# Fitting an antibody Fv to a Dyadobacter ACT domain

This antibody Fv covers a mostly helical face of an ACT domain-containing protein from Dyadobacter, along with a neighbouring loop and strand. All structures and binding outcomes here are computed, not measured.

Target: MKNIFLLRIIYRNAVSLHKITTIVESVKGAKIKHLNFDHSGKSFVGIIAFEVTQMIDFEQIVVLIRRNGDISQVERVPSTALSC

Starting Fv: VH: QVQLPESGPRLVKPSETLSLTCSVSGESISSSGSPWTWIRQHPGKGLEWIGNIFPSGSAAYSPSLKTRLTISIDTSKNQFYLRLNSATAADTAVYYCARFTNLRGRGPGYVDAMAVWGQGTTVTVSS VL: DIVMTQSPLSLPVTPGEPASISCRSSQSLVLGTGYGFVDWYLQKPGQSPQLLIYLASNRASGVPDRFSGSGSGTYFTLKISRVEAEDVGVYYCMQSLQNPITFGQGTKVEIK

This is the structural model for those sequences.
């Protein structure tokens, strides 16, 4: 069964969004489903929805994101946030 | 000052289960989503990753050990565990627990690395 | 699995002499964003490994500036500008880009 996860990411450098999407795409079986970002004052706020094959793949993506010093905050949010 | 003492029997007989505990002090084992790690080092050899476990209970295992290996976590005891079934002499090693931690101090951002290691415990598998 | 290959495996040095250790990976450790997912460790005699360099080129806190890391793609280098007696031990490169996490074979640095 495939799992869809949402991460809310706060970052200060627009280049960091590219790093995040590259990280997600580097994990086998991971697929970006939705990406939205906004600029608010000094920071960017992004919602990235992605699909993974296993929970451990989600965990690995977060590990790789947390090795990126440009990201201020990463949190998992409820999948209901995809309802547009 | 996070400390990661390893504990468990130092002598294990062949075919029995190798069981180790890593007791985490100085921080809650679930304070972040970062993984907790088992590493081993055979006599006179290099380092070998055994596996990671996350506070969620999700675990990743070395492919060479996967069929015999279980890593588990007990957040209420602030401990994580290694079980390796059907031990052989080839499992004789120093076993370390280790932890990914944020190297960035105060302020925003993450730079996680595997920077905190236990002191290691020697396990001998022998008749 | 990503294979990490270190060279040399044994490195006798004279105190004050520079030292250089290389690590090659079987596939690129750089996601198109610039960072190499290579960390370097030193295991001093009788001790647990300690982190020296993370993400190819960044020194961990408390690591002397005589240690430096560089590299990209599949080739990475750790340099010690002037070896001191306290630097003896076995040096390991490690990749953490994908599971399984893998280490190089180790390079034993010793004073001759």
């Amino acid at each position: 069964m495939k799992n869809i996860f949402l991460l809310r990411i706060i970052y200060r450098n627009a280049v960091s969004l590219h790093k995040i999407t590259t990280i997600v795409e580097s994990v086998k079986g991971a697929k970006i489903k939705h990406l939205n970002f906004d600029h608010s004052g000094k920071s960017f706020v992004g919602i990235i929805a992605f699909e993974v094959t296993q929970m451990i793949d989600f965990e690995q993506i977060v590990v790789l994101i947390r090795r990126n010093g440009d990201i201020s905050q990463v949190e998992r949010v409820p999948s209901t946030a995809l309802s547009c | 000052q996070v400390q990661l003492p390893e504990s468990g029997p130092r002598l294990v007989k062949p075919s029995e289960t190798l069981s180790l505990t890593c007791s985490v002090s100085g921080e809650s084992i679930s304070s972040s989503g970062s993984p907790w790690t088992w590493i081993r080092q055979h006599p006179g050899k290099g380092l070998e990753w055994i596996g990671n476990i996350f506070p969620s209970g999700s675990a990743a295992y070395s492919p060479s050990l996967k069929t015999r290996l279980t890593i588990s976590i007990d957040t209420s005891k602030n401990q994580f565990y290694l079980r390796l079934n059907s031990a052989t002499a080839a499992d004789t090693a120093v076993y370390y627990c280790a932890r990914f931690t944020n190297l960035r101090g105060r302020g925003p951002g993450y730079v996680d690395a595997m920077a905190v290691w236990g002191q290691g415990t020697t396990v001998t598998v022998s008749s | 699995d990503i294979v990490m290959t270190q060279s040399p495996l044994s490195l006798p040095v004279t105190p004050g002499e520079p030292a250089s250790i290389s690590c090659r990976s079987s596939q690129s450790l750089v996601l198109g964003t610039g960072y190499g997912f290579v960390d370097w460790y030193l295991q001093k005699p009788g001790q647990s490994p300690q982190l020296l360099i993370y993400l190819a080129s960044n020194r961990a806190s408390g690591v002397p500036d005589r240690f430096s890391g560089s590299g990209s793609g599949t080739y990475f280098t750790l340099k010690i500008s002037r070896v001191e007696a306290e630097d003896v031990g076995v040096y390991y490169c490690m990749q953490s880009l994908q599971n399984p996490i893998t280490f190089g074979q180790g390079t034993k640095v010793e004073i001759k």

Numbering is sequential along each chain, and antibody residues are marked VH or VL. Initially, VH lies over target Ile56, Glu59, Val63 and Arg66 and reaches Val74, while VL meets Leu64, Arg67 and the helix bearing Ile23. Each variant is built on the baseline, the best design so far.

## Variant 1

VL Leu31Val/Ser96Thr alters a CDR-L1 leucine resting on target Ile23 and Ser26 and a CDR-L3 serine hydrogen-bonded to Arg67. Compared with the baseline, the pair is predicted to reduce affinity sharply. No reliable complex emerges, so the cause stays open.

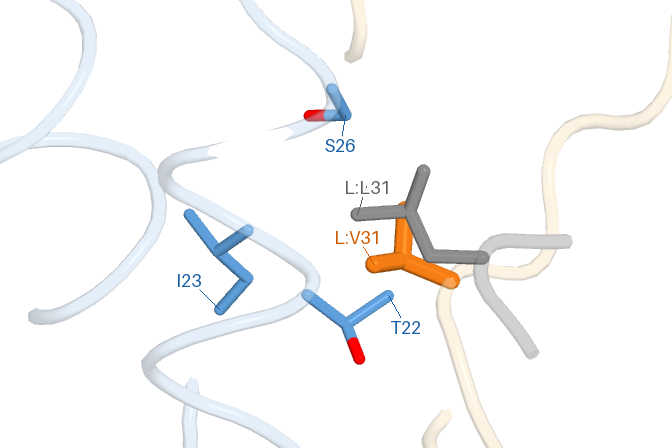
VL Leu31Val beside target Thr22, Ile23 and Ser26, with the old side chain gray, the new one orange and target residues blue. Only one of the repeated predictions is pictured each time, with dashes for its possible hydrogen bonds; only those that persist from model to model count as bonds in the text.

## Variant 2

VH Tyr110Phe/VL Ser96Thr pairs the same threonine with a CDR-H3 mutation. The tyrosine lies against target Arg66, Gln73 and Val74, hydrogen-bonding to the Val74 backbone. This variant is a stronger predicted binder and becomes the baseline.

Phenylalanine gives up that bond but adds packing and a backbone hydrogen bond with target Ile71, while threonine still bonds to Arg67. Losing the hydroxyl may let the loop settle against the strand, though neither mutation is isolated.

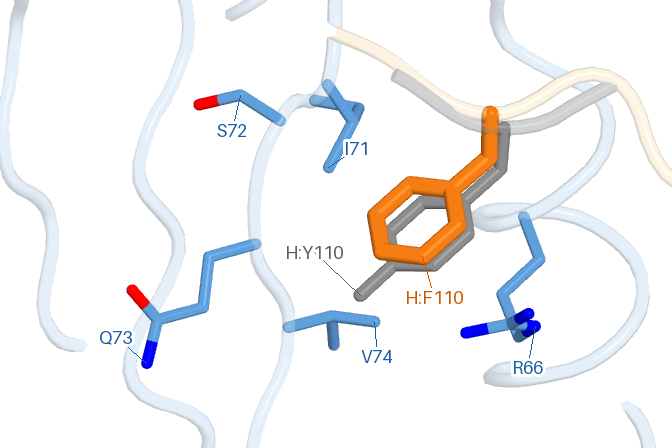
VH Tyr110Phe with target Arg66 and Ile71 through Val74.

## Variant 3

In VH Arg104Glu/Gly109Arg with VL Gly32Leu/Phe37Tyr, the original arginine bonds to the target Gly69 backbone near Arg12, and the phenylalanine covers Leu64 and Arg67. Both glycines only graze the target. The short version: likely much worse binding. No dependable pose is found; perhaps the glycine sites lack room for large side chains.

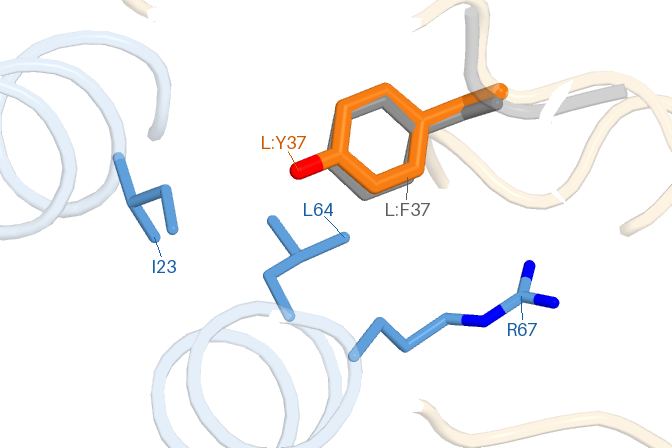
VL Phe37Tyr laid onto the baseline pose, with target Ile23, Leu64 and Arg67.

## Variant 4

VH Ser30Thr/VL Leu31Val changes a CDR-H1 serine with no lasting contact and revisits the leucine on target Ile23 and Ser26. Predicted binding is reduced. Valine touches target Thr22 and Ile23 but loses Ser26, and the threonine stays uninvolved, suggesting that leucine's longer reach suits this helix.

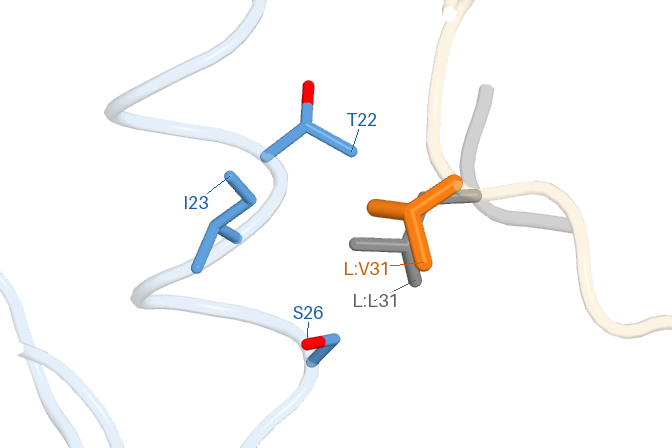
VL Leu31Val with target Thr22, Ile23 and Ser26.

## Variant 5

VH Gly33Ile/Pro108Gly replaces a CDR-H1 glycine without steady contact and a CDR-H3 proline that brushes target Arg12. Swapping these in is expected to leave a weaker binder.

Isoleucine reaches target Val62, Arg66 and Val74, and VH Gly109 gains a backbone bond to Gly69, but VH Phe110 loses its packing on Arg66 and Ile71. The isoleucine may compete with that ring for one patch.

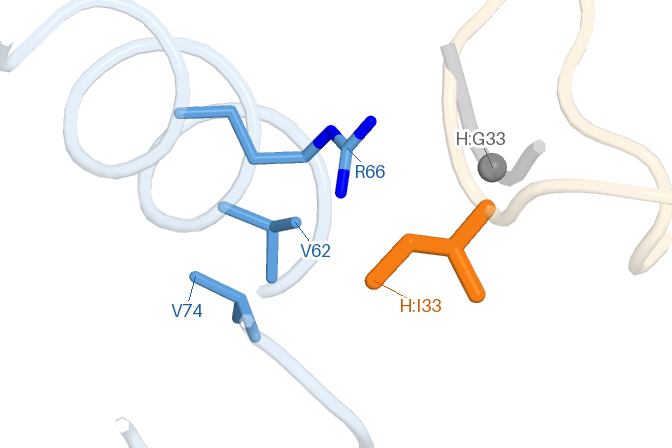
VH Gly33Ile with target Val62, Arg66 and Val74.

## Variant 6

VH Ser56Phe/Asp112Tyr changes a CDR-H2 serine bonded to target Glu59 and a CDR-H3 aspartate that forms a salt bridge with Arg66 and backbone-mediated bonds with Arg66 and Arg67. The pair is predicted to reduce affinity greatly. No convincing complex forms, plausibly because bulky rings displace well-matched polar groups.

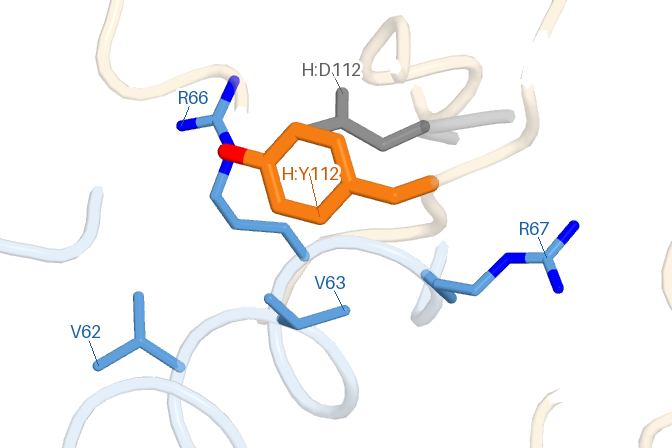
VH Asp112Tyr laid onto the baseline pose, with target Val62, Val63, Arg66 and Arg67.

## Variant 7

VH Phe54Ser/Phe110Tyr alters the CDR-H2 ring on target Ile56, Glu59 and Val63 and the CDR-H3 ring against Arg66 and the strand. Set against the baseline, this is a far weaker predicted binder, with no trustworthy pose. Since the starting design docks with that tyrosine, lost hydrophobic cover from VH Phe54 is the likelier cause.

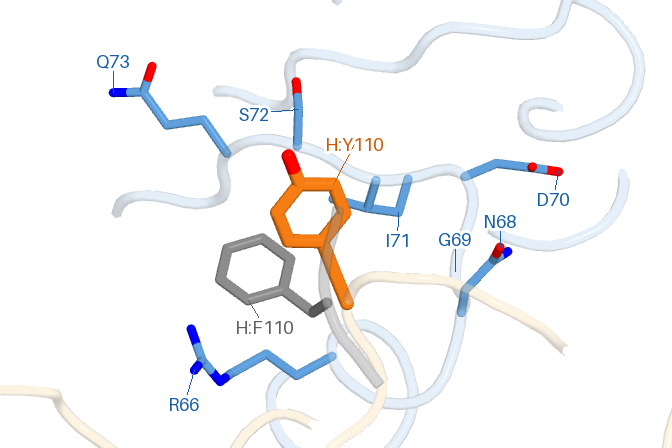
VH Phe110Tyr laid onto the baseline pose, with target Arg66 and Asn68 through Gln73.

## Variant 8

VH Ala59Gly/Phe110Ser/Asp112Glu with VL Thr33Ser changes both CDR-H3 residues packed against target Arg66, plus an alanine skimming Ile56 and a threonine skimming His18. In short, expect much worse binding.

The pose shifts, none of the new residues holds a contact, and VL Phe37 leaves target Arg67. Removing the ring while lengthening the acid may unseat CDR-H3, even with its charge preserved.

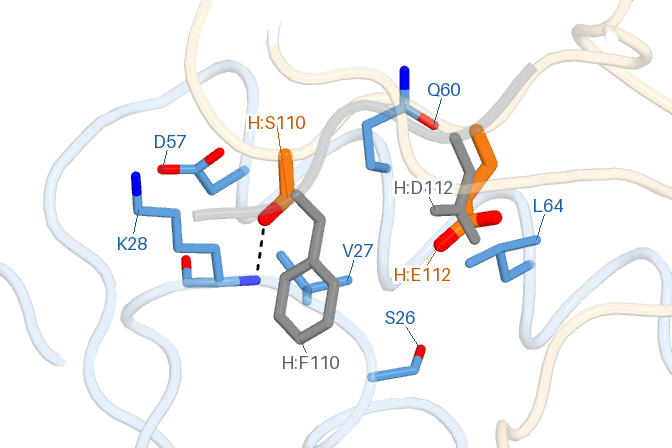
VH Phe110Ser/Asp112Glu, with the old binder laid onto the new pose, near target Ser26, Lys28, Asp57 and Gln60.

## Variant 9

VH Pro35Ile/Asp112Arg with VL Leu31Ile/Gly32Pro changes the proline on target Val63, the aspartate paired with Arg66, and the CDR-L1 residues beside Thr22, Ile23 and Ser26. Computed binding is greatly reduced, and no clear pose remains. Repulsion between the new arginine and target Arg66 is plausible, though the proline changes could also distort their loops.

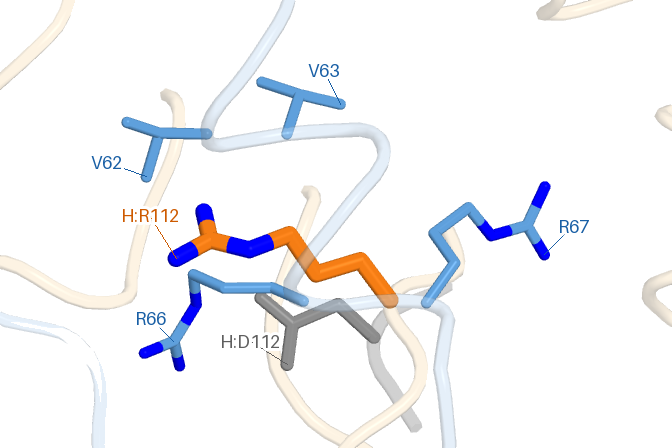
VH Asp112Arg laid onto the baseline pose, with target Val63, Arg66 and Arg67.

## Variant 10

In VH Ala59Thr with VL Thr33Asp/Tyr35Glu/Asn99Leu, the original CDR-L1 tyrosine rests on target Lys19 and Asn68. The other sites lightly touch Ile56, His18 and Gln60, respectively. These swaps are predicted to leave a much weaker binder.

Glutamate bonds to the target Gly69 backbone and leucine packs against Gln60. CDR-H3 gains hydrogen bonds, but VH Ser34 and Asp112 each lose one to target Arg66. The new polar contacts apparently cannot repay those losses and the missing aromatic packing.

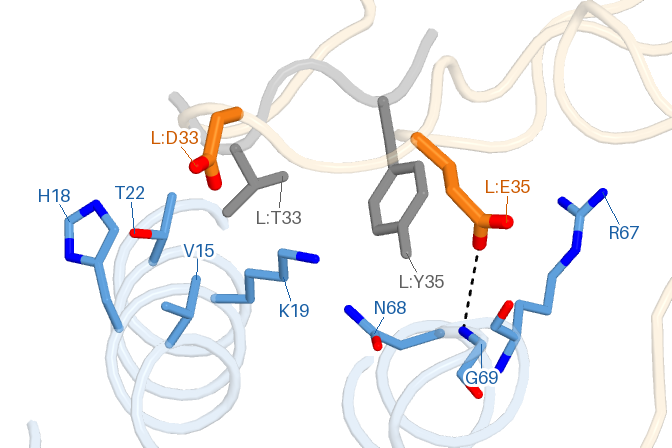
VL Thr33Asp/Tyr35Glu with target Val15, His18, Lys19, Asn68 and Gly69.

## Variant 11

VH Ala59Asn/Pro108Gly with VL Thr96Asp/Asn99Leu replaces the threonine bonded to target Arg67 and residues grazing Ile56, Arg12 and Gln60. The set is predicted to enhance affinity and is carried forward whole.

VL Asp96 forms a salt bridge with target Arg67, joining VL Asp39, and a backbone-mediated bond with Gln60. Leucine also packs against Gln60, while the VH sites remain marginal. A second carboxylate at the arginine is the most appealing explanation, though it is not tested alone.

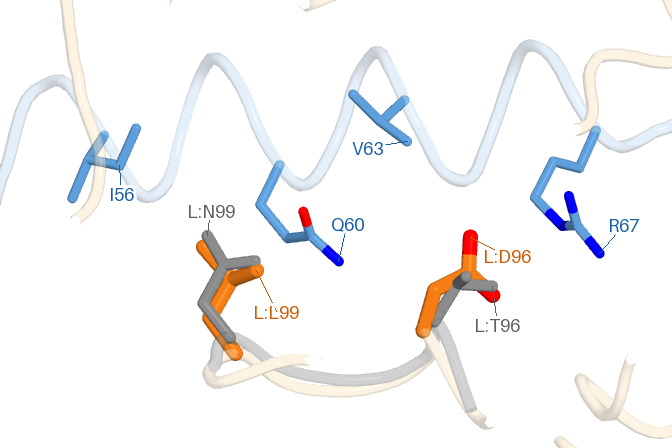
VL Thr96Asp/Asn99Leu with target Ile56, Gln60, Val63 and Arg67.

## Variant 12

VH Val111Gln/VL Asp39Tyr changes a CDR-H3 valine brushing target Arg66, Arg67 and Gly69, and the CDR-L1 aspartate paired with Arg67. The variant is modelled as a far weaker binder and cannot be placed reliably. Trading a salt bridge for a bulky ring is the probable reason, although glutamine may contribute.

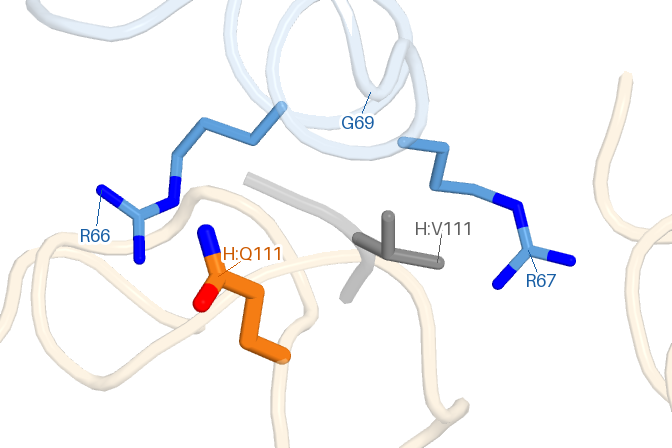
VH Val111Gln laid onto the baseline pose, with target Arg66, Arg67 and Gly69.

## Variant 13

VH Arg104Ser/Asp112Arg changes an arginine now just touching target Gly69 and the acidic partner of Arg66. The prediction in brief: much worse binding, with no credible pose. As in variant 9, a positive charge facing target Arg66 probably turns attraction into repulsion.

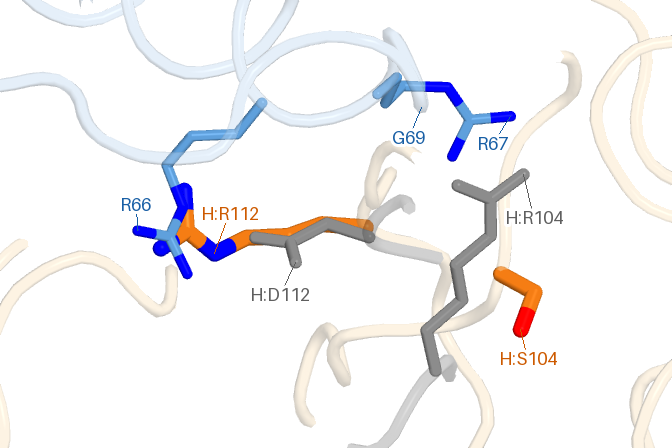
VH Arg104Ser/Asp112Arg laid onto the baseline pose, with target Arg66, Arg67 and Gly69.

## Variant 14

VH Asn102Arg/Gly107Tyr changes two CDR-H3 residues that have no stable target contact. Predicted binding is improved, and both mutations enter the baseline.

Arginine bonds to the target Ser72 backbone, and tyrosine covers Asn13, Val15 and Asp70. Backbone groups of VH Arg106, Tyr107, Gly109 and Phe110 now bond to target Asp70. This broader grip seems to outweigh the losses, which include VH Ala60 on target Ile56 and VH Phe110 on Arg66.

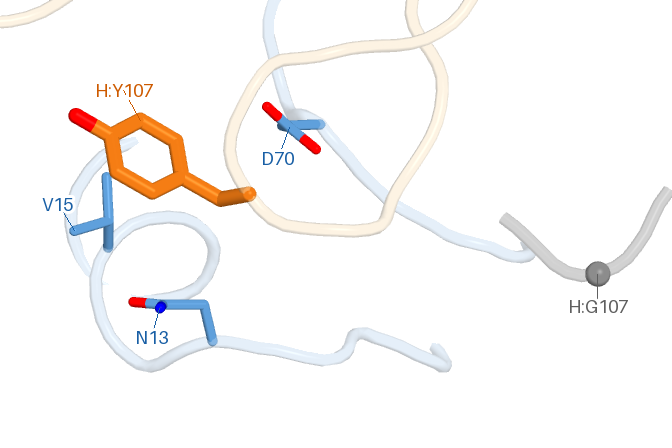
VH Gly107Tyr, with the old binder laid onto the new pose, beside target Asn13, Val15 and Asp70.

## Variant 15

VH Asn59Ser/Ala60Gly trims two CDR-H2 residues that now lack steady contacts. The swap is expected to leave an about equally good binder, and the baseline stands. Neither replacement engages the target, which presumably explains the tolerance.

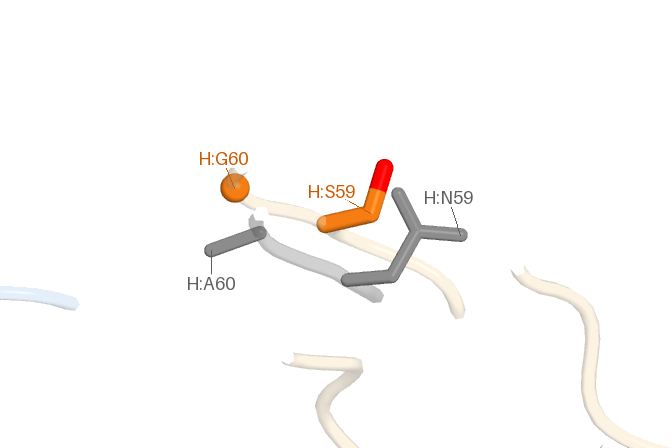
VH Asn59Ser/Ala60Gly, with no target residue close enough to draw.

## Variant 16

VH Val111Leu/VL Asp96Ser alters the valine now seated on target Arg67, Asn68 and Asp70 and the CDR-L3 acid paired with Arg67. The pair is predicted to reduce affinity.

Serine offers target Arg67 only a hydrogen bond, leucine rests on Arg67 and Gly69, and VH Phe110 loses its backbone bond to Asp70. Lost charge pairing and a crowded CDR-H3 could both contribute.

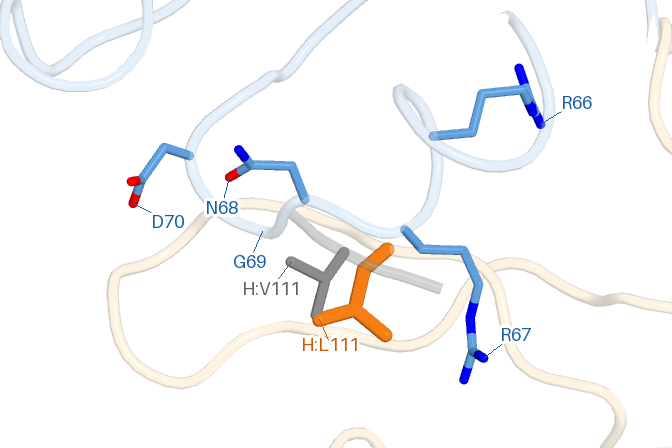
VH Val111Leu with target Arg66 through Asp70.

## Variant 17

VH Tyr107Leu/VL Leu99Val changes the tyrosine on target Asn13, Val15 and Asp70 and a leucine now only skimming Gln60. The variant is a roughly equivalent predicted binder and is not adopted. Both replacements keep those contacts, and VL Tyr35 adds packing on target Asp70, so an aromatic ring seems unnecessary at VH position 107.

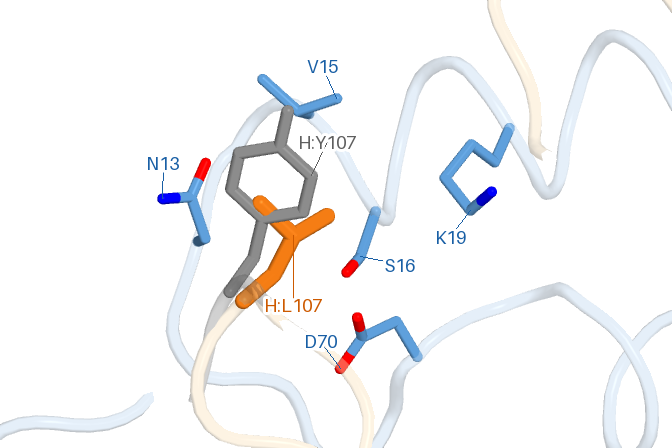
VH Tyr107Leu with target Asn13, Val15, Ser16, Lys19 and Asp70.

## What this target wants

The best design is variant 14, predicted to bind far better than the start. It carries VH Ala59Asn/Asn102Arg/Gly107Tyr/Pro108Gly/Tyr110Phe and VL Ser96Asp/Asn99Leu.

Final Fv: VH: QVQLPESGPRLVKPSETLSLTCSVSGESISSSGSPWTWIRQHPGKGLEWIGNIFPSGSNAYSPSLKTRLTISIDTSKNQFYLRLNSATAADTAVYYCARFTRLRGRYGGFVDAMAVWGQGTTVTVSS VL: DIVMTQSPLSLPVTPGEPASISCRSSQSLVLGTGYGFVDWYLQKPGQSPQLLIYLASNRASGVPDRFSGSGSGTYFTLKISRVEAEDVGVYYCMQDLQLPITFGQGTKVEIK

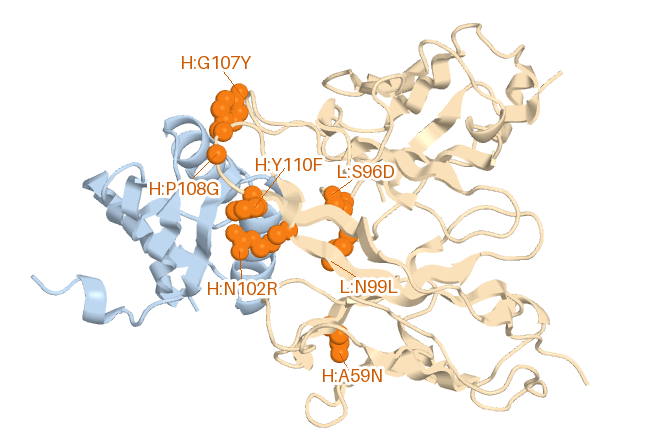
The final complex, with the target pale blue, the binder pale orange and side chains that differ from the start as orange spheres.

The predictions favor aspartates facing the target's adjacent arginines: VH Asp112 at Arg66, and VL Asp39 and Asp96 at Arg67. Around these they favor hydrophobic or aromatic cover, with VH Phe54 on target Val63, VL Leu31 on Ile23, VL Tyr35 on Lys19 and Asn68, and VL Phe37 on Leu64 and Arg67.

They also favor a CDR-H3 whose backbone bonds along target Asp70 and Ile71. That arrangement goes with VH Arg102, Phe110, a compact Val111, and tyrosine or leucine at position 107. In this setting, VH positions 59 and 60 and VL position 99 tolerate modest trimming.

The predictions argue against replacing the aspartates, stripping the contacting rings, shortening VL Leu31 or adding bulk at VH Gly33. Because every variant combines mutations, these single-position preferences remain inferences.